# Mutating a minibinder against a PPOX class F420-dependent enzyme

The target is a PPOX class F420-dependent enzyme from Branchiibius.

Target sequence: MSIEIPEPVAQRLADEQIVWLTTVDAQGGPVSTPVWFLWQNEHFLVFSQPDTGKLRHISANPRVALNLNSSPSGGDVVALKGDANLDAKGATAAELSAYLAKYADGIKSLGSTPEKFQSSYSDLLRITPTSIRTW

Starting binder: GSSEEDKEELKKAYDKLIKAQKEFRKEYGKLDEKKMSEETKKKKKKSLKRIRKLMEEYLKALQKVNGMSPSQYMWLLYPIFDNDILSLAIQ

This is the structural model for those sequences.
Amino acid sequence: MSIEIPEPVAQRLADEQIVWLTTVDAQGGPVSTPVWFLWQNEHFLVFSQPDTGKLRHISANPRVALNLNSSPSGGDVVALKGDANLDAKGATAAELSAYLAKYADGIKSLGSTPEKFQSSYSDLLRITPTSIRTW
Amino acid sequence: GSSEEDKEELKKAYDKLIKAQKEFRKEYGKLDEKKMSEETKKKKKKSLKRIRKLMEEYLKALQKVNGMSPSQYMWLLYPIFDNDILSLAIQ
Repeated sequence: MSIEIPEPVAQRLADEQIVWLTTVDAQGGPVSTPVWFLWQNEHFLVFSQPDTGKLRHISANPRVALNLNSSPSGGDVVALKGDANLDAKGATAAELSAYLAKYADGIKSLGSTPEKFQSSYSDLLRITPTSIRTW
Repeated sequence: GSSEEDKEELKKAYDKLIKAQKEFRKEYGKLDEKKMSEETKKKKKKSLKRIRKLMEEYLKALQKVNGMSPSQYMWLLYPIFDNDILSLAIQ
């Protein structure tokens, strides 16, 4: 069951560098962290280092929230709910190519390379949005 | 442009920081803090101080190569900052 993403939101997802990912910890507490992401093929793709807190949280509870940055006055809000899955199959070649293209300058600026980045950020979270609210 | 020496320092600092974060998660990432001995809590705190120092060195190298202020490069840092450790280096 996929939801429809409004065109202005889809454009922001293509252009914006970060999204806030909220996961639920073992005590039921929400934890929010900003992450790099690719929106493609009806999913958010987030690469992570292995054994991070967000991966453990999602393994126990796949329900997540995603938020783009608002304006300082609270406008331009995009808030999504979704289900996250640790995708053992990994990204398709097309998905990986698109992700690395989106973050090419960032990876270089970090002092990394595409190969080092892929080696370090080897785990893929695939997030399917289930609802969206915008204003 | 930055020198090749500065870029090499940045690459080394990146590698050290990523390695330290990986080691930290391997050693402490699955432990329930309520169940840790005082000795383990002390070792964890010492390891976090080391990671903070590596982060500071990395940020200096990053600024040297890229010429950015913290506000200009925060988005770059998010893939490096593991959620479990992020608050230690920034806040």

All structures and changes in binding described here are computed, not measured.

## Helix 3 and the contacts with the target's Gln49–Arg56 stretch

The first variant is Ile80→Tyr, in binder helix 3. Ile80 rests on the target's Leu110 and makes a backbone hydrogen bond to its Tyr121. Should the binder carry this mutation, its predicted affinity will fall. The complex cannot be modelled reliably, perhaps because the larger ring lacks room.

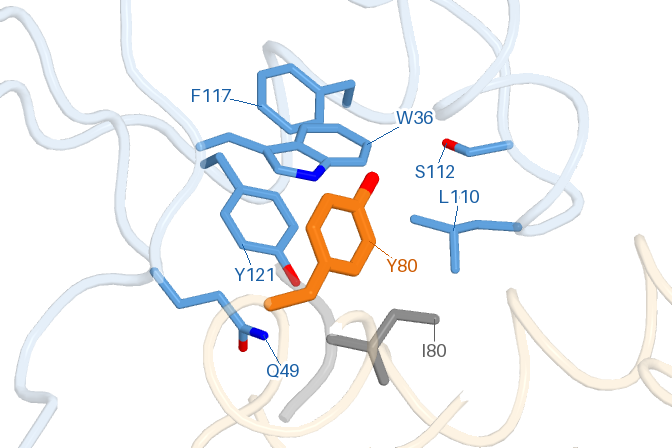
Ile80→Tyr near the target's Trp36, Leu110 and Tyr121, with the old side chain in gray, the new one in orange and target residues in blue. Only one of the repeated predictions is pictured each time, with dashes for its possible hydrogen bonds; a bond that most other predictions lack is treated as absent in the text.

Arg25→Leu changes a helix 1 residue that lies along the target's Gln49, Asp51 and Thr52 and hydrogen-bonds to Gln49 and the Pro50 backbone. Per the model, it probably boosts affinity greatly, and this variant becomes the current lead. Leucine gives up the hydrogen bonds but keeps the packing. The binder's Lys30 gains a salt bridge to the target's Asp51, while binder Asp82 engages target Val35 and Lys54. A compact nonpolar side chain may let the surfaces settle together better.

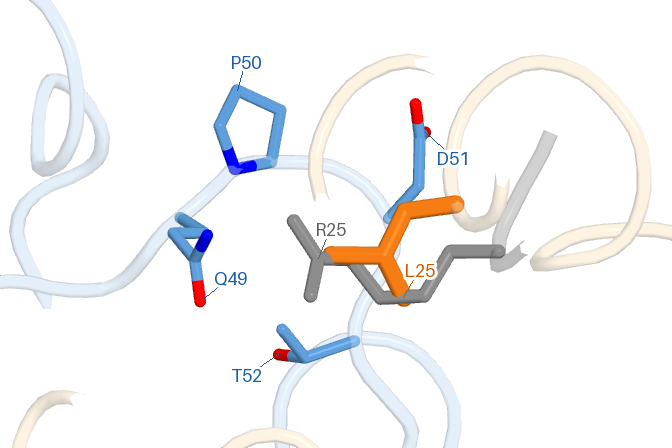
Arg25→Leu beside the target's Gln49, Pro50, Asp51 and Thr52.

Next comes Lys22→Gln/Glu23→Ala/Lys30→Ala. In helix 1, Lys22 grazes the target's Gln49 and Glu23 has no regular partner; Lys30, in the following loop, pairs with the target's Asp51. The computed change in binding is essentially none, and the lead stays. Gln22 brushes the target's Gln49 and Ser120, and Ala30 its Arg56. The salt bridge appears dispensable, unless the other mutations mask its loss.

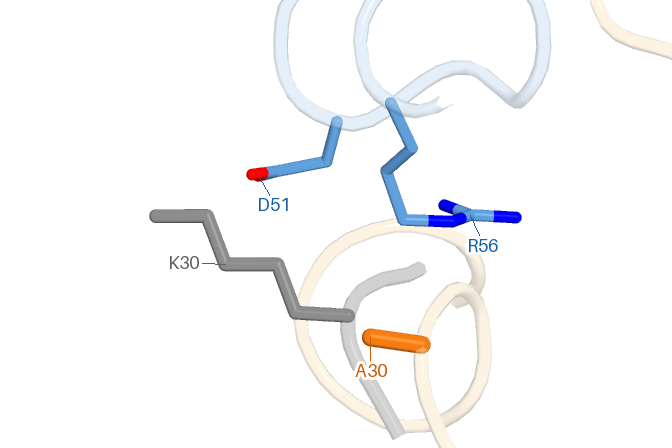
Lys30→Ala with the target's Asp51 and Arg56.

## Around the target's Ser109–Ser112

Leu62→Val shortens a helix 2 residue that only skims the target's Ser109. With it, predicted affinity holds about steady, and the lead is unchanged. Valine has no lasting contact, though the binder's Asn66 and Asp84 gain hydrogen bonds to the target's Ser109 and Gly53, respectively. Position 62 seems peripheral.

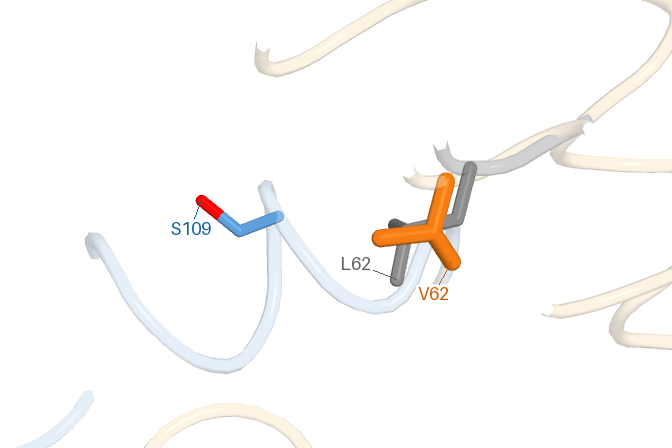
Leu62→Val next to the target's Ser109.

Tyr14→His/Lys22→Asp/Pro79→Ser spans helices 1 and 3. Tyr14 covers the target's Leu110, Gly111 and Ser112, hydrogen-bonding to the last, and Lys22 grazes its Gln49. Pro79 nestles among the target's Trp36, Phe117 and Tyr121, with a backbone hydrogen bond to Tyr121. The model suggests that the trio lowers affinity sharply. No dependable binding arrangement emerges, and the responsibility cannot be divided among the mutations.

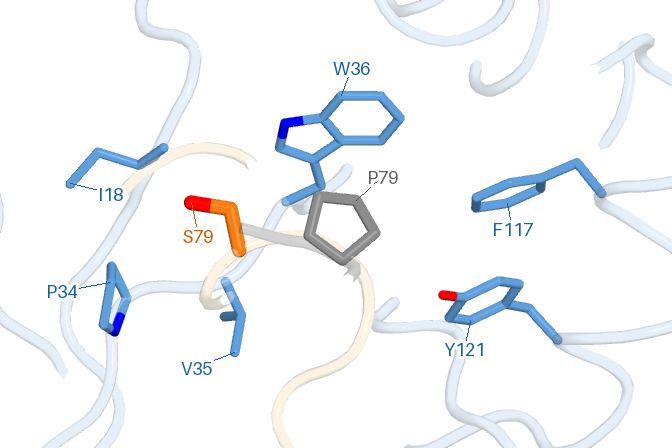
Pro79→Ser among the target's Trp36, Phe117 and Tyr121.

Tyr14→His is then made alone, replacing the ring that spans the target's Leu110 to Ser112. The computed effect on binding is a large decrease. Histidine still meets Gly111 and Ser112 but loses Leu110 and the hydrogen bond. Farther off, the binder's Trp75 loses its backbone bond to the target's Trp36. In this background, the smaller ring may alter how helix 3 sits.

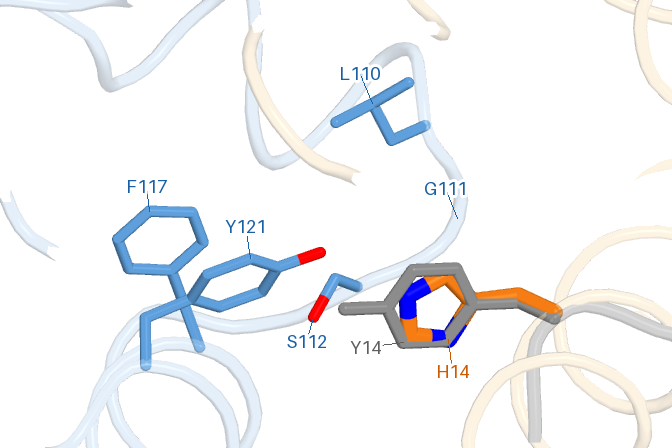
Tyr14→His against the target's Leu110, Gly111 and Ser112.

## Helix 3 and the loop after it

Pro79→Thr replaces the ring lying among the target's Trp36, Phe117 and Tyr121. Should the binder carry it, affinity is expected to fall. The binder shifts: threonine touches the target's Val35 and Trp36, while binder Trp75 parts from target Gln17 and Trp36. Proline's rigid, nonpolar ring probably fits the aromatic cluster in a way that a branched, polar side chain cannot.

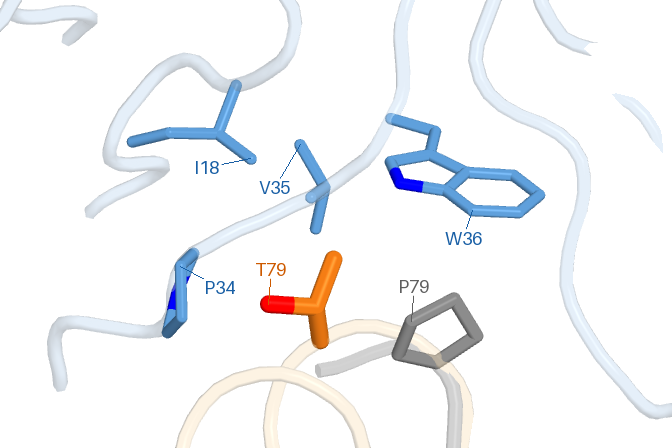
Pro79→Thr near the target's Val35 and Trp36, with the old binder laid onto the new pose.

Asp82→Lys reverses a charge in the loop after helix 3. Asp82 leans on the target's Val35 and holds its Lys54 through a salt bridge and a backbone hydrogen bond. Per the model, the mutation probably weakens binding severely. The binder finds no well-defined placement, plausibly because attraction to Lys54 becomes repulsion.

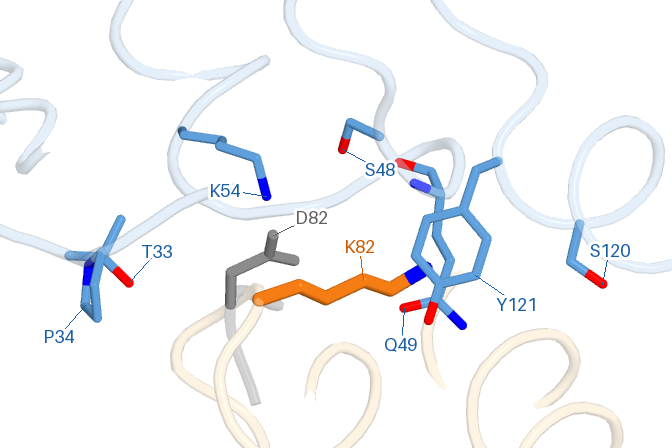
Asp82→Lys near the target's Thr33, Pro34 and Lys54, with the variant laid onto the earlier design's pose.

Tyr78→Met/Pro79→Ile/Asp82→Tyr alters neighboring contacts: Tyr78 with the target's Ile18 and Pro34, Pro79 with its aromatic cluster, and Asp82 with its Val35 and Lys54. The predicted change in binding is a steep drop. The complex is too uncertain to read. Losing both the proline ring and the negative charge could explain this, though neither is isolated here.

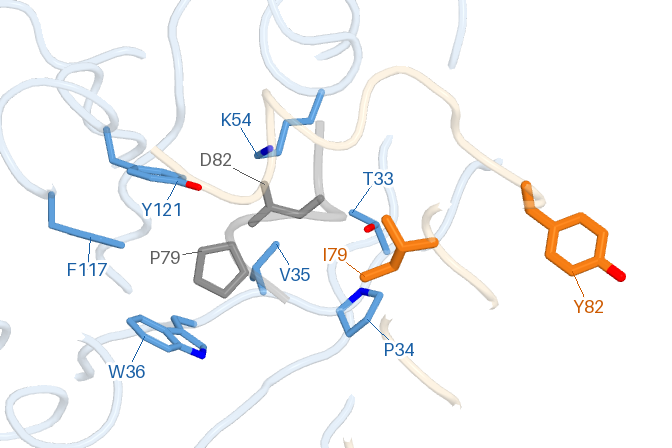
Pro79→Ile and Asp82→Tyr near the target's Val35, Trp36, Lys54 and Tyr121, with the variant laid onto the earlier design's pose.

Ile80→Val trims a residue that, in the current lead, only lightly meets the target's Leu110 and Tyr121. If the binder takes valine here, its modelled affinity declines. Val80 actually touches more, reaching the target's Trp36, Leu110, Phe117 and Tyr121, but binder Pro79 loses its packing with Tyr121 and binder Asp82 with Val35. These mixed changes do not clearly explain the decline.

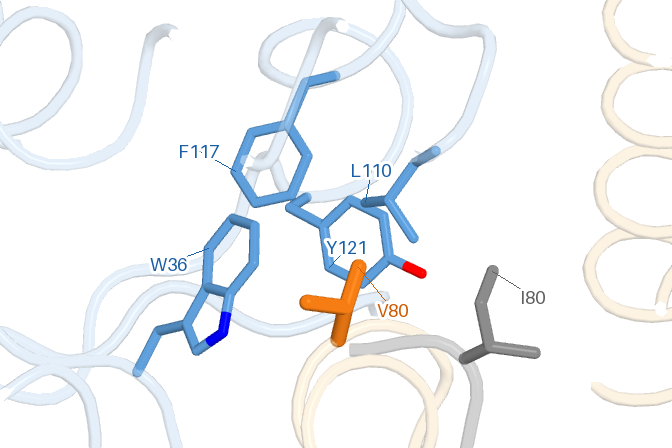
Ile80→Val with the target's Trp36, Leu110, Phe117 and Tyr121, the old binder laid onto the new pose.

## Helix 1, its loop and position 78

Lys30→Leu removes the loop's salt bridge to the target's Asp51. According to the model, it probably lowers affinity. Leucine lies against the target's Arg56 instead. Because alanine was tolerated here in a combination, the lost charge may not be the whole cause; a bulky nonpolar group may suit this charged patch poorly.

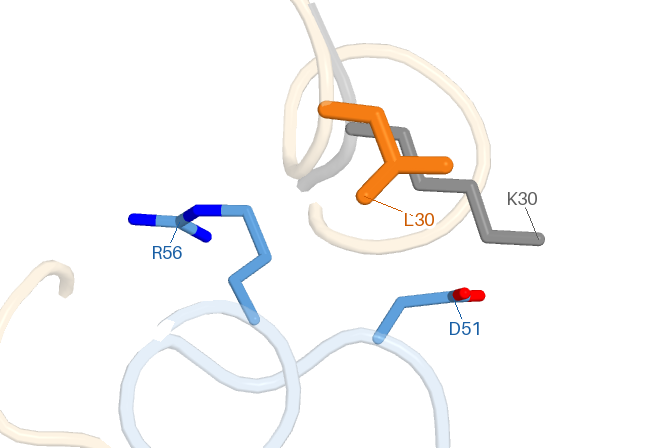
Lys30→Leu by the target's Asp51 and Arg56.

Tyr14→His/Lys30→Ala/Tyr78→Ala changes the residues facing the target's Leu110–Ser112, its Asp51, and its Ile18 and Pro34, respectively. The computed change in binding is an increase, and this variant becomes the current lead. His14 keeps the target's Gly111 and Ser112, Ala30 skims its Arg56, and Ala78 sits on its Pro34 and Val35. The binder's Leu76 also gains the target's Leu110.

Histidine alone was strongly unfavorable, so its effect evidently depends on context. Removing the bulk of Tyr78 may let helix 3 settle closer to the target's strand, but no variant isolates that mutation.

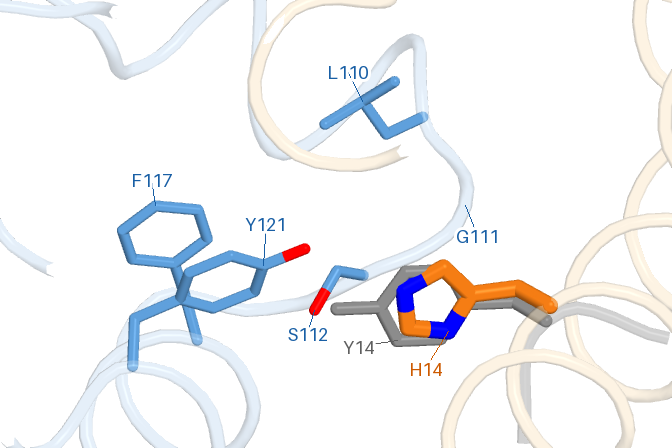
Tyr14→His near the target's Leu110, Gly111 and Ser112.

## The target's aromatic cluster and its surroundings

Pro79→Ile changes the new lead's contact with the target's Trp36, Phe117 and Tyr121. Should the binder carry it, predicted affinity will fall steeply. Isoleucine retains only Trp36, and the binder's Trp75, Leu76 and Ala78 each lose contact with a target partner. Being nonpolar is apparently not enough; proline's shape and backbone constraint seem to matter.

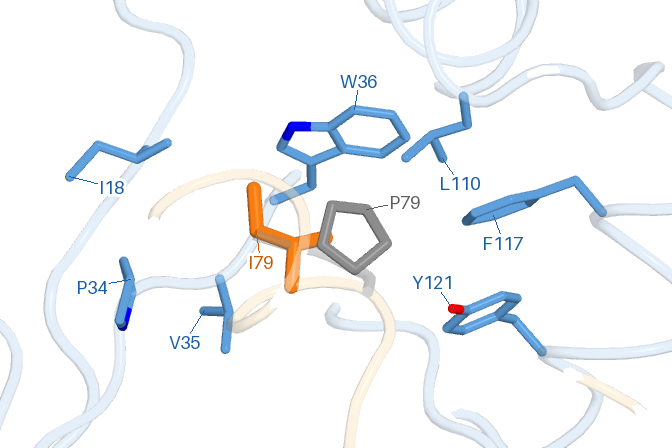
Pro79→Ile amid the target's Trp36, Phe117 and Tyr121.

In Lys11→Tyr/Ile80→Glu/Asp84→Ile, helix 1's Lys11 grazes the target's Gly111, Ile80 skims its Leu110 and Tyr121, and loop residue Asp84 has no consistent partner. Per the model, the set probably cuts affinity greatly. Tyr11 rests on Gly111 and Glu80 hydrogen-bonds to Tyr121, but binder His14 loses target Ser112, and binder Leu25 loses target Gln49. A charge in the nonpolar surroundings of position 80 is one possible cause.

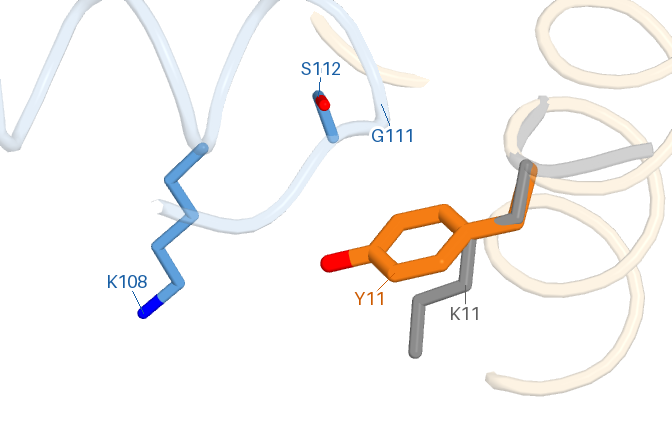
Lys11→Tyr near the target's Lys108, Gly111 and Ser112.

Leu31→Lys/Trp75→Ile/Phe81→Val involves a loop residue with no stable target contact and a pair in helix 3. Trp75 lies on the target's Gln17 and Ile18 with a backbone hydrogen bond to its Trp36, and Phe81 brushes its Thr33. The predicted effect on binding is a decrease. Ile75 keeps Gln17 and the backbone bond but loses Ile18, Val81 meets the target's Pro34, and Lys31 stays unengaged. Losing tryptophan's broad surface may contribute.

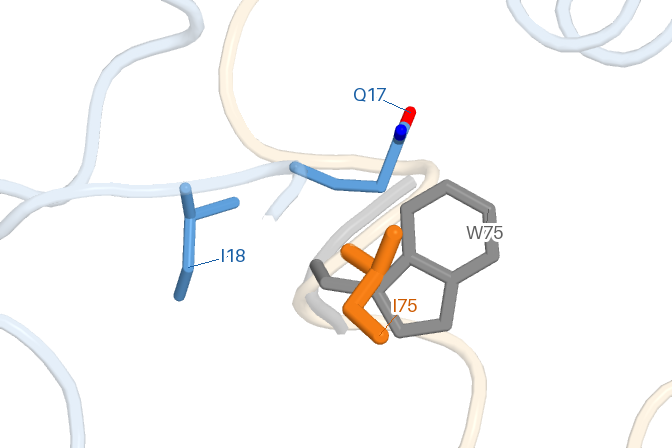
Trp75→Ile beside the target's Gln17 and Ile18.

Ile80→Val returns on this lead, where isoleucine still just reaches the target's Leu110 and Tyr121. With valine, affinity is expected to fall. The light contacts persist, and the binder's Asp84 gains a hydrogen bond to the target's Gly53 backbone. The contacts offer no explanation, but both backgrounds favor isoleucine.

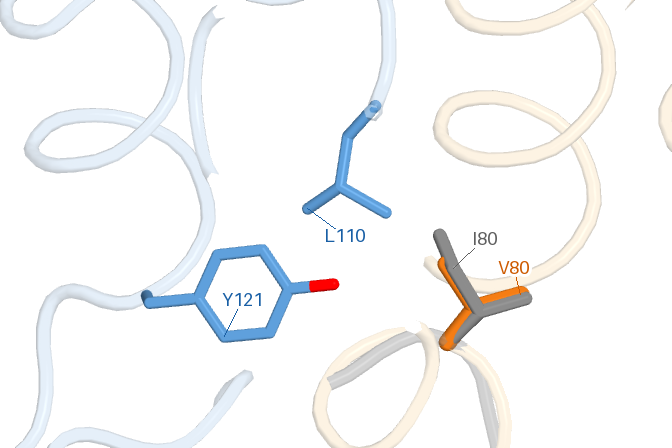
Ile80→Val with the target's Leu110 and Tyr121.

Lys22→Gln/Pro79→Ile/Ile90→Asn changes the residue grazing the target's Gln49, the proline in its aromatic cluster, and a helix 4 residue with no regular target contact. The model indicates that affinity probably drops a long way. Ile79 touches the target's Val35 and Trp36 and keeps the backbone bond to Tyr121, but no longer packs against Phe117 or Tyr121. Binder Trp75 loses its bond to target Trp36. Pro79→Ile was similarly costly alone, making it the likeliest cause.

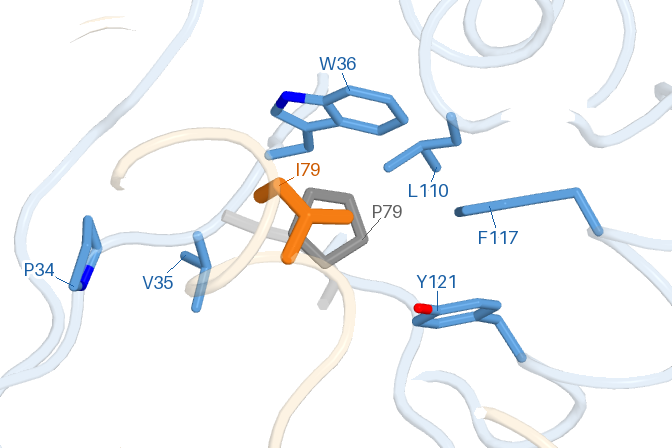
Pro79→Ile near the target's Val35, Trp36, Phe117 and Tyr121.

## Position 25 together with helix 3

Leu25→Ile/Ile80→Phe/Asp82→Glu alters the contacts with the target's Gln49, Asp51 and Thr52, its Leu110 and Tyr121, and its Val35 and Lys54, respectively. The computed change in binding is a large decrease. No trustworthy complex results, although each mutation preserves its residue's nonpolar or acidic character. Shape probably matters, and a ring at position 80 was also unfavorable as tyrosine.

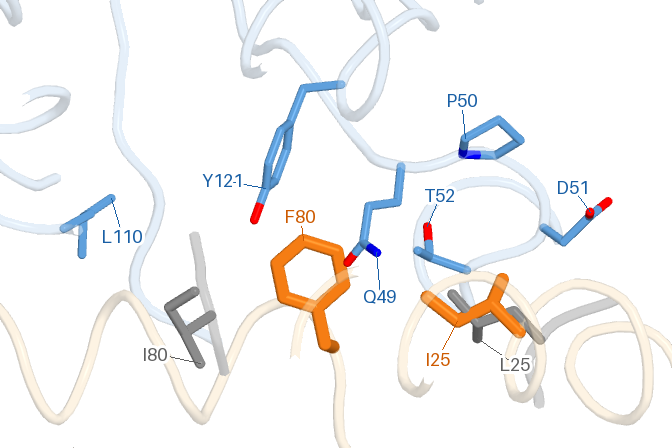
Leu25→Ile and Ile80→Phe near the target's Gln49–Thr52, Leu110 and Tyr121, with the variant laid onto the earlier design's pose.

Leu25→Phe/Leu76→Phe/Leu77→Arg replaces leucines with larger residues. Leu25 lines the target's Gln49, Asp51 and Thr52, Leu76 sits on its Gly106, Ser109 and Leu110, and Leu77 just reaches Leu110. Should the binder carry all three, its predicted affinity will fall sharply. The model cannot place the binder with any certainty. Crowding or the added charge may be responsible, but the effects cannot be separated.

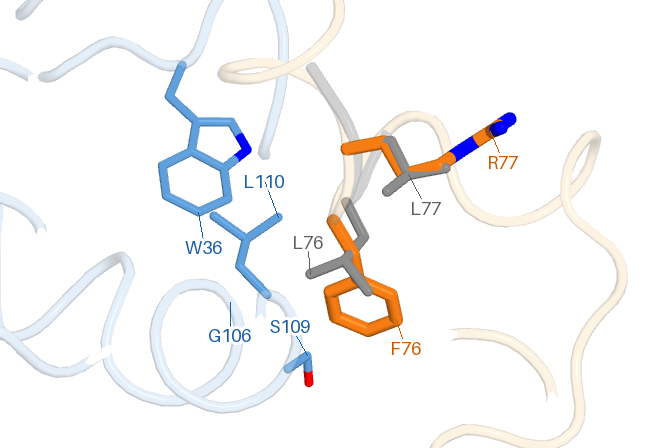
Leu76→Phe and Leu77→Arg near the target's Trp36, Gly106, Ser109 and Leu110.

## What this target wants from a binder

The best design carries Tyr14→His/Arg25→Leu/Lys30→Ala/Tyr78→Ala. It is predicted to bind far better than the starting binder, with a confidently modelled interface.

Its sequence: GSSEEDKEELKKAHDKLIKAQKEFLKEYGALDEKKMSEETKKKKKKSLKRIRKLMEEYLKALQKVNGMSPSQYMWLLAPIFDNDILSLAIQ

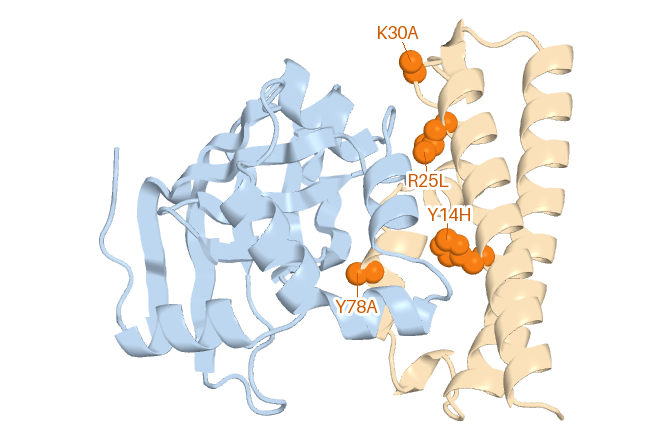
The whole final complex, with the target in pale blue, the binder in pale orange and the side chains that differ from the start as orange spheres.

The predictions favor an interface centered on binder helix 3. Pro79 belongs among the target's Trp36, Phe117 and Tyr121, and every variant replacing it fares worse. Isoleucine is preferred at 80 over smaller or aromatic residues. Asp82 supplies a negative charge for the target's Lys54. Trp75 against the target's Gln17 and Ile18, and Leu76 against its Gly106, Ser109 and Leu110, also look worth keeping, though they were changed only in combinations.

On helix 1, the predictions favor leucine over arginine at 25, along the target's Gln49–Thr52. His14, Ala30 and Ala78 are supported as a set, and His14 should not be adopted alone. Untested supporting contacts include binder Leu10, Tyr58 and Asn66 around the target's Ser109–Gly111, and the salt bridge from binder Asp15 to target Lys116.

The predictions argue against a positive charge at 82, leucine at 30, and replacing Pro79 or Ile80 even with chemically similar residues. Close fit appears to count for more here than added bulk or extra hydrogen bonds.